# An antibody Fv against a helical surface of Acinetobacter KdpE

A lone tryptophan stands out on the surface studied here, at the end of a helical stretch and among aliphatic and acidic side chains. It belongs to KdpE, the KDP operon transcriptional regulatory protein of Acinetobacter, and the sequence used may cover just one domain. Each effect reported rests on a computed assessment of a modelled interface, so neither structures nor outcomes were measured.

Target sequence: MPEQNVSTSSMTNVLIIDDETQIRKFLDIALRAQGYKTLLAENGQKGLEILALHGADLVILDLGLPDLDGAEVLAELRVWSHVPVIVLSVRSREEEKVKLLDAGAQ

Starting Fv: VH: EVQLVESGGGLVQPGGSLRLSCAASGFDVNKWAIHWVRQAPGKGLEWVAGISARTDKTYYADSVKGRFTISADTSKNTAYLQMNSLRAEDTAVYYCARALSLSGGPLSYWGQGTLVTVSS VL: DIQMTQSPSSLSASVGDRVTITCRASQDITIKLAWYQQKPGKAPKLLISWANKLASGVPSRFSGSGSGTDFTLTISSLQPEDFATYYCQQHDSLPYTFGQGTKVEIK

Numbering is sequential along each chain. Binder residues carry the prefix VH or VL, and residues without one belong to the target.

The site comprised one helical stretch bearing Q45, L48, E49, A52 and L53, a loop bearing D67, L68 and D69, and a second helical stretch from E72 to the tryptophan, W80. At the start, VL lay mainly over E49, A52, L53, V79 and W80, while VH covered L68, E72, A75 and E76 and reached Q45. Each mutant was made from the best design so far, called the reference, and compared with it.

## VL W50I + VL S56Q

This pair of CDR-L2 replacements ranked far lower than the starting design. VL W50 had rested against E49, A52 and W80, and VL S56 had formed a backbone-to-backbone hydrogen bond with V79. The mutant could not be placed reliably on the target. Isoleucine lacks the broad face of an indole, a plausible cost, though the two replacements could not be separated.

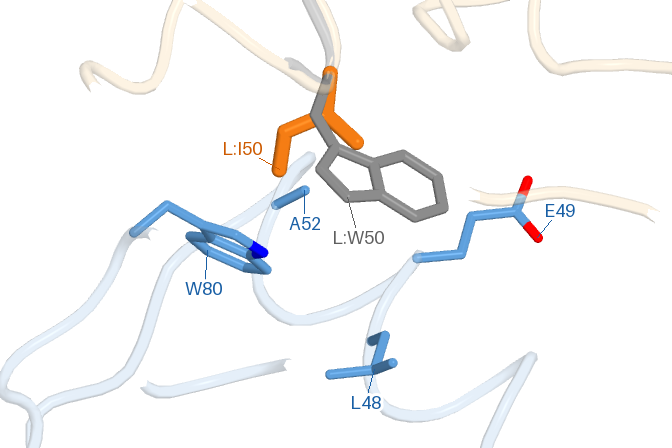
VL W50I laid onto the earlier pose near L48, E49, A52 and W80, with the old side chain gray, the new one orange and target residues blue. Here and below, any dashes link polar atoms that lie close in one sampled model; some don't hold up in repeat predictions, and the text doesn't count them.

## VH S108T + VL A55E

These replacements were predicted to diminish binding sharply. VH S108 in CDR-H3 had hydrogen-bonded to E76, and VL A55 in CDR-L2 had grazed V79. No dependable pose emerged. Threonine keeps a hydroxyl but adds a methyl group that may have crowded it, while glutamate may have put an unwelcome charge beside a nonpolar residue.

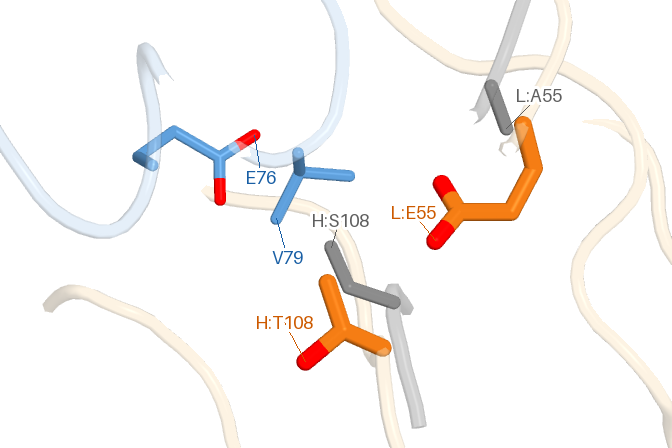
VH S108T + VL A55E, shown with E76 and V79.

## VH S108T + VH Y109D + VL L54F

The triple mutant came out far behind in the prediction. VH T108 leaned against V79 and gave up the serine's hydrogen bond to E76, and VH W32 in CDR-H1 lost E76 too. VH D109 in CDR-H3 dropped the tyrosine's faint contact with V79, whereas VL F54 in CDR-L2 skimmed V79 and W80 as leucine had. A loosened hold on E76 was the likeliest explanation.

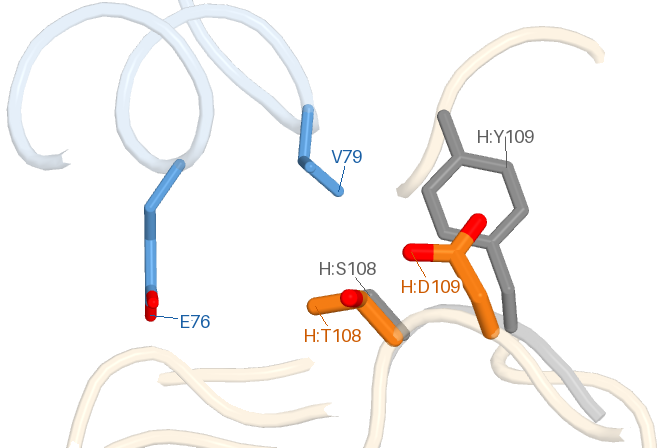
VH S108T + VH Y109D beside E76 and V79.

## VL W50I + VL K53R + VL L54S

Together, these CDR-L2 replacements ranked much lower. In the reference, VL W50 and VL K53 both lay against A52 and W80, with VL L54 at the margin. The mutant's placement was uncertain. Arginine preserves charge and length, so the missing indole was again a suspect, although it was not tested alone.

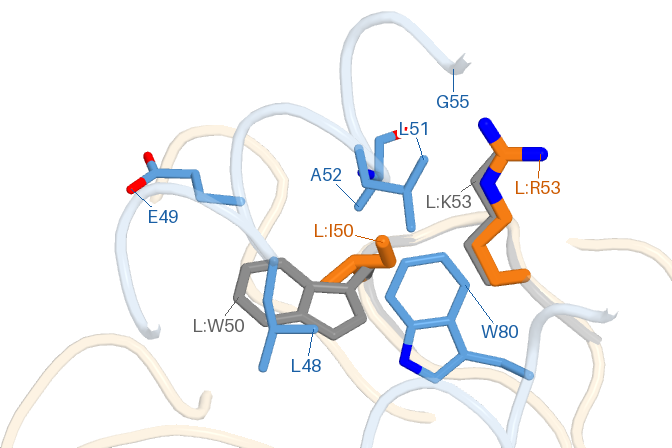
VL W50I + VL K53R overlaid on the earlier pose, with L48, E49, L51, A52, G55 and W80.

## VH G104N + VL L54I

This mutant ranked about level with the reference. VH N104 in CDR-H3 settled against Q45, which glycine had only brushed, and VL I54 stayed as peripheral to V79 and W80 as leucine. The extra contact brought no evident gain, and the starting design remained the reference.

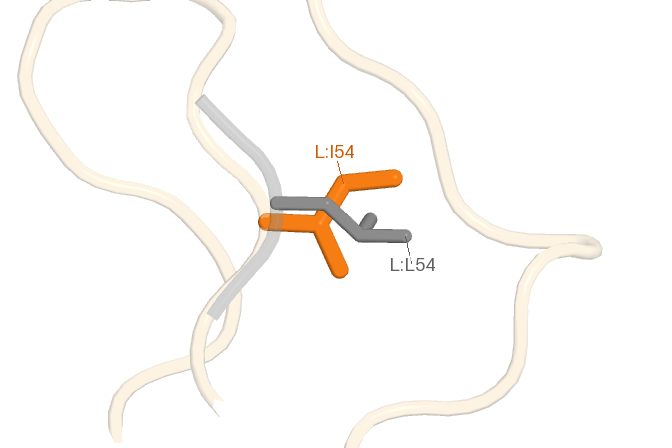
VL L54I, with no target residue near enough to be drawn.

## VH A53T + VH S101N + VL H91Y

These three replacements came out ahead in the prediction and became the new reference. VH N101 in CDR-H3 kept the hydrogen bond that serine had made with Q45. VH position 53 in CDR-H2 and VL position 91 in CDR-L3 had no persistent target contact before or after. An amide can both donate and accept hydrogen bonds, which suits a glutamine partner, but the contacts did not explain the gain or single out a replacement.

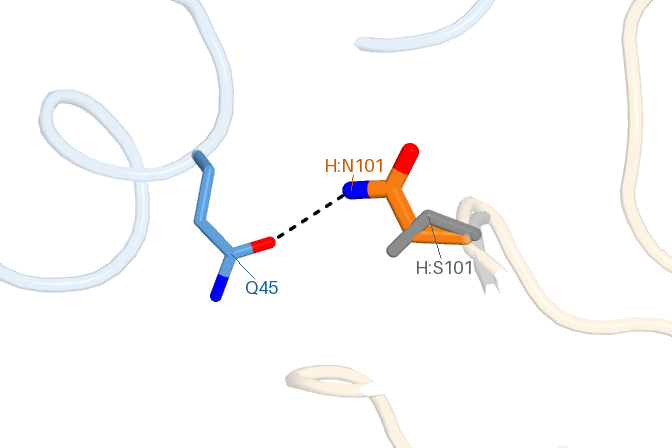
VH S101N next to Q45, with the old binder laid onto the new pose.

## VH N101D + VL K53Q + VL L54I

A large loss of binding was predicted for this combination. VH N101 had bonded to Q45 and VL K53 had lain along A52 and W80, but the mutant found no trustworthy pose. VL L54I had been tolerated earlier, which cast suspicion on the other two. Both made the binder more negative against an already acidic site.

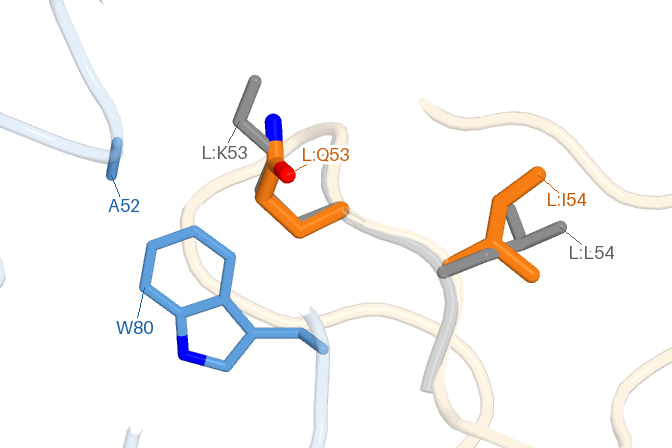
VL K53Q + VL L54I superposed on the earlier pose, near A52 and W80.

## VH S108G + VH Y109N + VL S49D

This mutant fell far behind in the prediction. Glycine removed the VH S108 hydroxyl that had bonded to E76. VH Y109 and the framework residue VL S49 had made only glancing contacts, with V79 and W80 respectively. With no reliable pose to inspect, the missing hydroxyl and the added acid were both plausible causes.

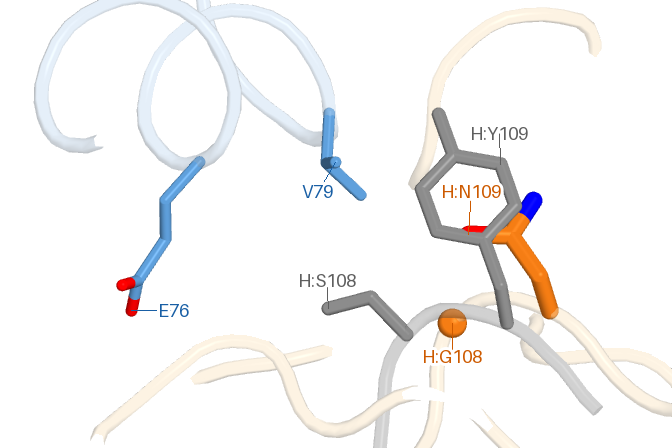
VH S108G + VH Y109N, drawn with E76 and V79.

## VH L100F + VL S49F + VL L54D

The prediction ranked this set far lower. VH L100 in CDR-H3 had nestled among E72, V73 and E76, while VL S49 and VL L54 had sat at the edge of W80. The complex could not be modelled with confidence. Two new rings may have crowded the interface, and the aspartate added negative charge.

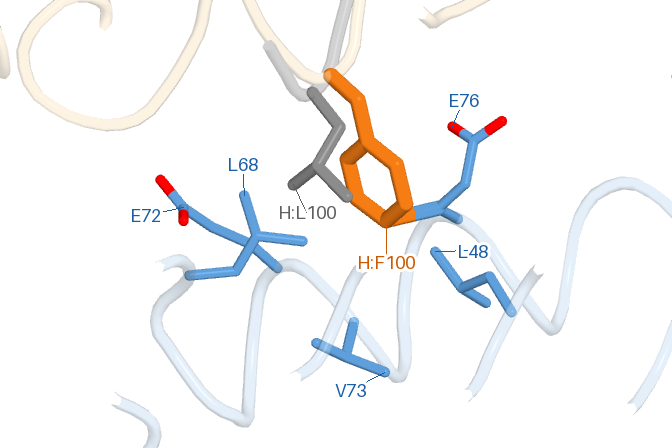
VH L100F amid L48, L68, E72, V73 and E76.

## VH R98K + VH L100N + VL A55V

These replacements were predicted to diminish binding greatly, and no convincing pose was found. VH R98 in CDR-H3 had only brushed E76, as VL A55 had V79. VH L100 had been more deeply engaged, and a polar asparagine would probably be a poor match for V73 and the carbon stems of E72 and E76.

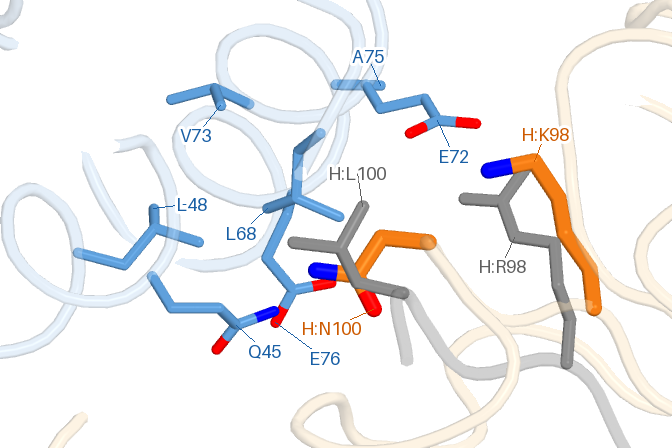
VH L100N + VH R98K with Q45, L48, L68, E72, V73, A75 and E76.

## VH T55E + VH G105T

This pair was predicted to boost binding and was carried forward as the reference. VH T105 in CDR-H3 rested against Q45, where glycine had made no lasting contact. VH position 55 in CDR-H2 stayed clear of the target with either residue. The backbone hydrogen bond from VH G104 to Q45 disappeared, as did the salt bridge from VL K32 in CDR-L1 to E49. The threonine's added surface may have outweighed those losses, though an indirect effect of the glutamate remained possible.

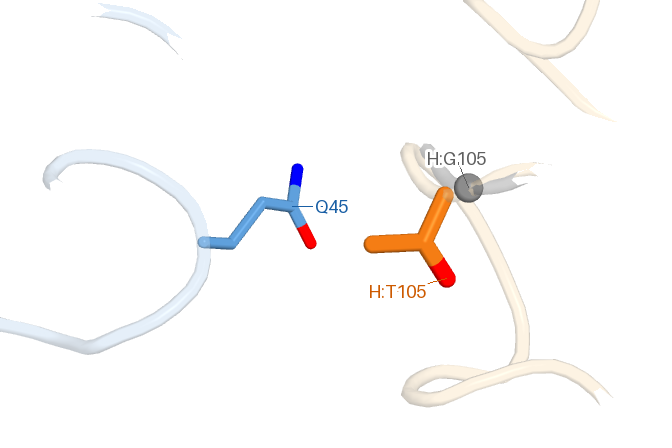
VH G105T alongside Q45.

## VH K31W + VH L100M + VL S56Y

The mutant ranked lower than the new reference. VH W31 in CDR-H1 still touched E72 but could not form the lysine's salt bridge with D69. VH M100 retained E72, V73 and E76, trading L68 for Q45 and L48. VL Y56 kept the hydrogen bond to V79, which involves only backbone atoms. The lost charge pair or the shift away from L68 could have accounted for the decline.

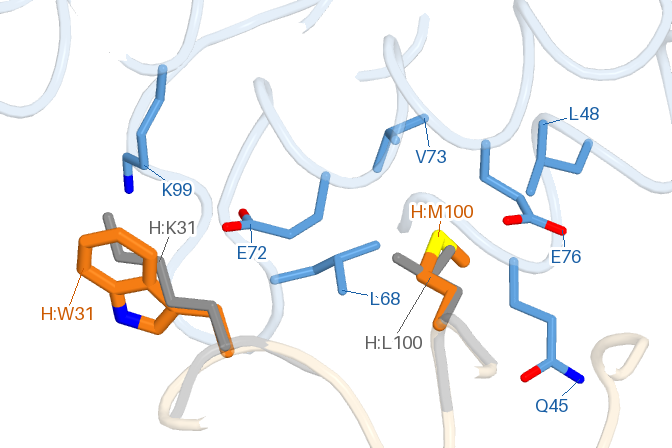
VH L100M + VH K31W with Q45, L48, L68, E72, V73, E76 and K99, the old binder laid onto the new pose.

## VH Y109F + VL S49D

These two came out behind in the prediction. VH F109 grazed V79 just as tyrosine had. VL D49 made fuller contact with W80 than serine, but brought its carboxylate close to E76. Repulsion between the acids was the likely cost, consistent with the earlier mutant containing VL S49D.

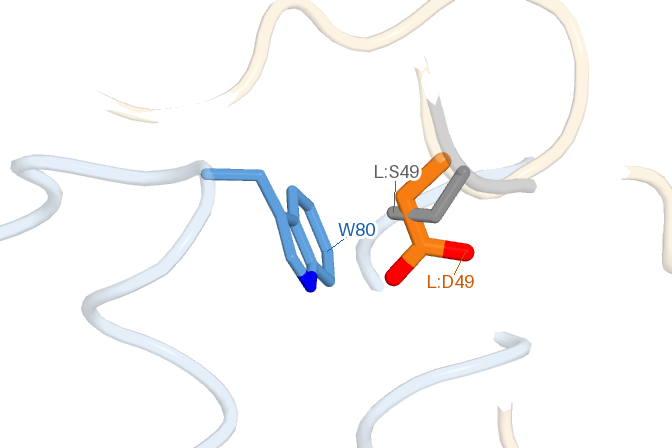
VL S49D beside W80.

## VH P106L + VL T30N + VL L54G

This combination ranked far lower. All three positions were marginal: VH L106 in CDR-H3 skimmed W80 as well as E76, VL N30 in CDR-L1 brushed L53 in place of E49, and VL G54 remained near V79 and W80. However, VH S108 lost its hydrogen bond to E76. Removing the nearby proline may have relaxed the loop that positioned it.

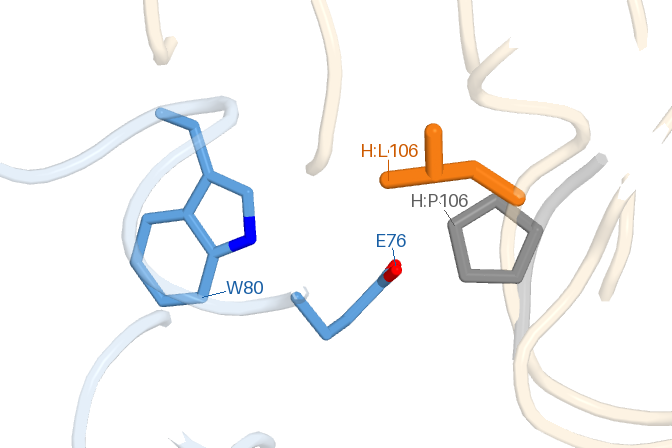
VH P106L, shown with E76 and W80.

## VH S103L + VL I31E

Predicted binding dropped steeply with this pair. VL I31 in CDR-L1 had covered A52 and L53, whereas glutamate kept only a slight touch on L53. VH position 103 in CDR-H3 remained at the fringe of Q45. VH T105 lost Q45, while the VH G104 hydrogen bond and VL K32 salt bridge returned. Their return did not rescue the mutant, suggesting that the nonpolar contacts counted for more.

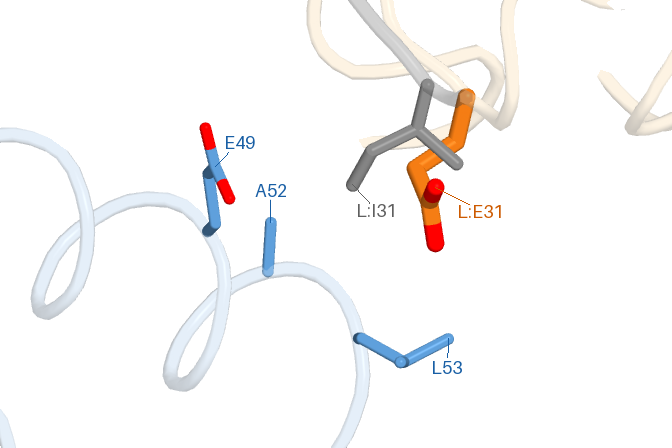
VL I31E near E49, A52 and L53.

## VH S108Y + VL W50S

The prediction put this mutant far behind, without a credible pose. VL W50 had spanned L48, E49, A52 and W80, a surface serine could hardly cover. Tyrosine at VH position 108 would carry its hydroxyl well beyond the spot from which serine reached E76. Either replacement might have been enough.

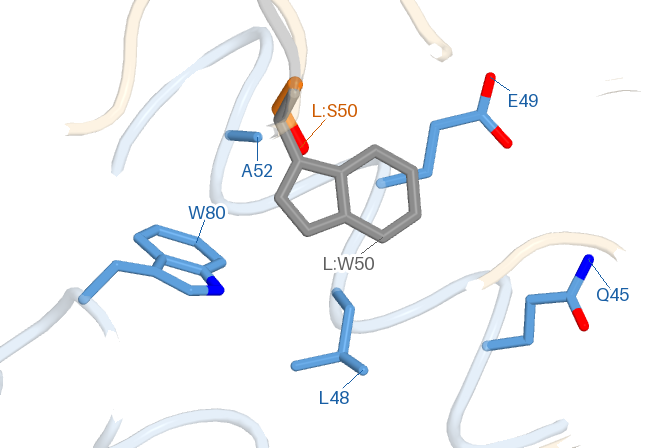
VL W50S placed on the earlier pose, with Q45, L48, E49, A52 and W80.

## VH R54I + VL K53V

These replacements were predicted to diminish binding considerably. VH R54 in CDR-H2 had hydrogen-bonded to the D67 backbone and lain against L68, but isoleucine made no stable contact. VL V53 still met A52 and W80, although VL I31 lost A52. Losing the arginine's reach probably mattered, and the mutant also shed two positive charges facing an acidic target.

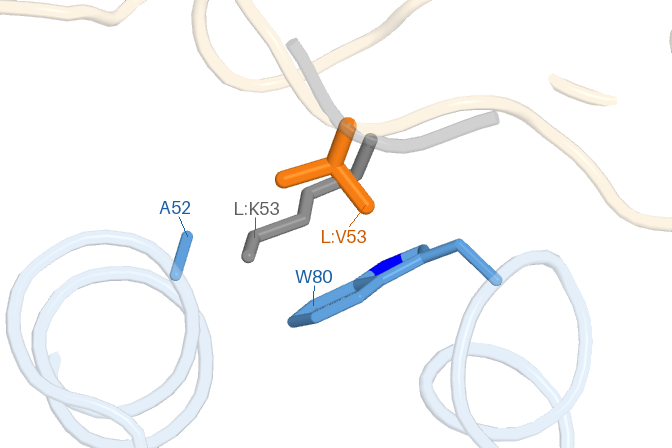
VL K53V against A52 and W80.

## VH L100Y + VL W50H + VL A55V

This trio ranked much lower and gave no reliable placement. VH L100 had fitted among L68, E72, V73 and E76, where tyrosine may have been too bulky. Histidine offered a smaller, more polar ring than VL W50 to the patch around A52 and W80. The role of VL A55V, on the edge of V79, was unresolved.

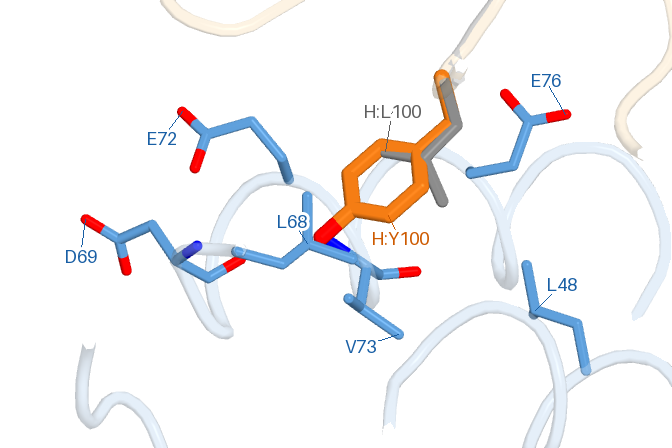
VH L100Y laid onto the earlier pose among L48, L68, D69, E72, V73 and E76.

## The resulting design

The best design was the reference established by VH T55E + VH G105T, which also carried VH A53T + VH S101N + VL H91Y. It ranked far higher than the start, with a confidently predicted interface.

Final Fv: VH: EVQLVESGGGLVQPGGSLRLSCAASGFDVNKWAIHWVRQAPGKGLEWVAGISTREDKTYYADSVKGRFTISADTSKNTAYLQMNSLRAEDTAVYYCARALNLSGTPLSYWGQGTLVTVSS VL: DIQMTQSPSSLSASVGDRVTITCRASQDITIKLAWYQQKPGKAPKLLISWANKLASGVPSRFSGSGSGTDFTLTISSLQPEDFATYYCQQYDSLPYTFGQGTKVEIK

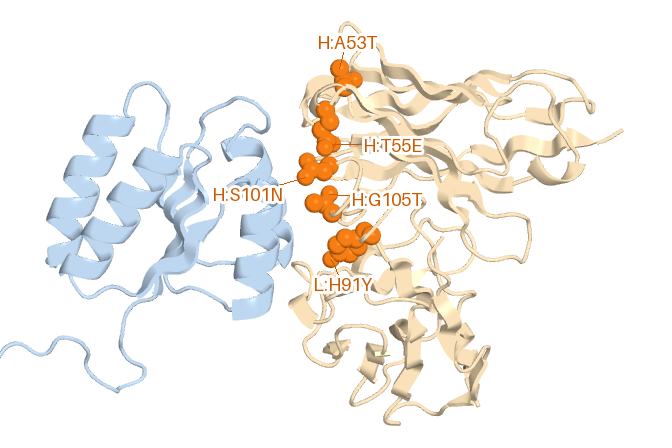
The whole final complex, with the target pale blue, the binder pale orange and side chains that differ from the start as orange spheres.

## What the predictions favored

Every mutant combined replacements, so these preferences are inferences. Over L48, A52, L53 and W80, the predictions favored broad nonpolar cover: an indole at VL W50, an aliphatic chain at VL I31 and the long side chain of VL K53. Among L68, E72, V73 and E76 they favored VH L100, as mutants with aromatic, polar or methionine replacements all ranked lower.

The favored polar contacts were a small hydroxyl at VH S108 for E76, long basic side chains at VH K31 and VH R54 for D69 and the D67 backbone, and the small neutral VH N101 and VH T105 for Q45. VH W32 lay across E72, A75 and E76, and the VL S56 backbone paired with V79. The salt bridge to E49 appeared dispensable.

The predictions argued against shrinking VL W50, disturbing VH S108 or its loop, removing basic residues at the interface, and placing acids near E76 or the A52 and L53 patch. The only added acid that was carried forward, VH E55, made no steady contact with the target.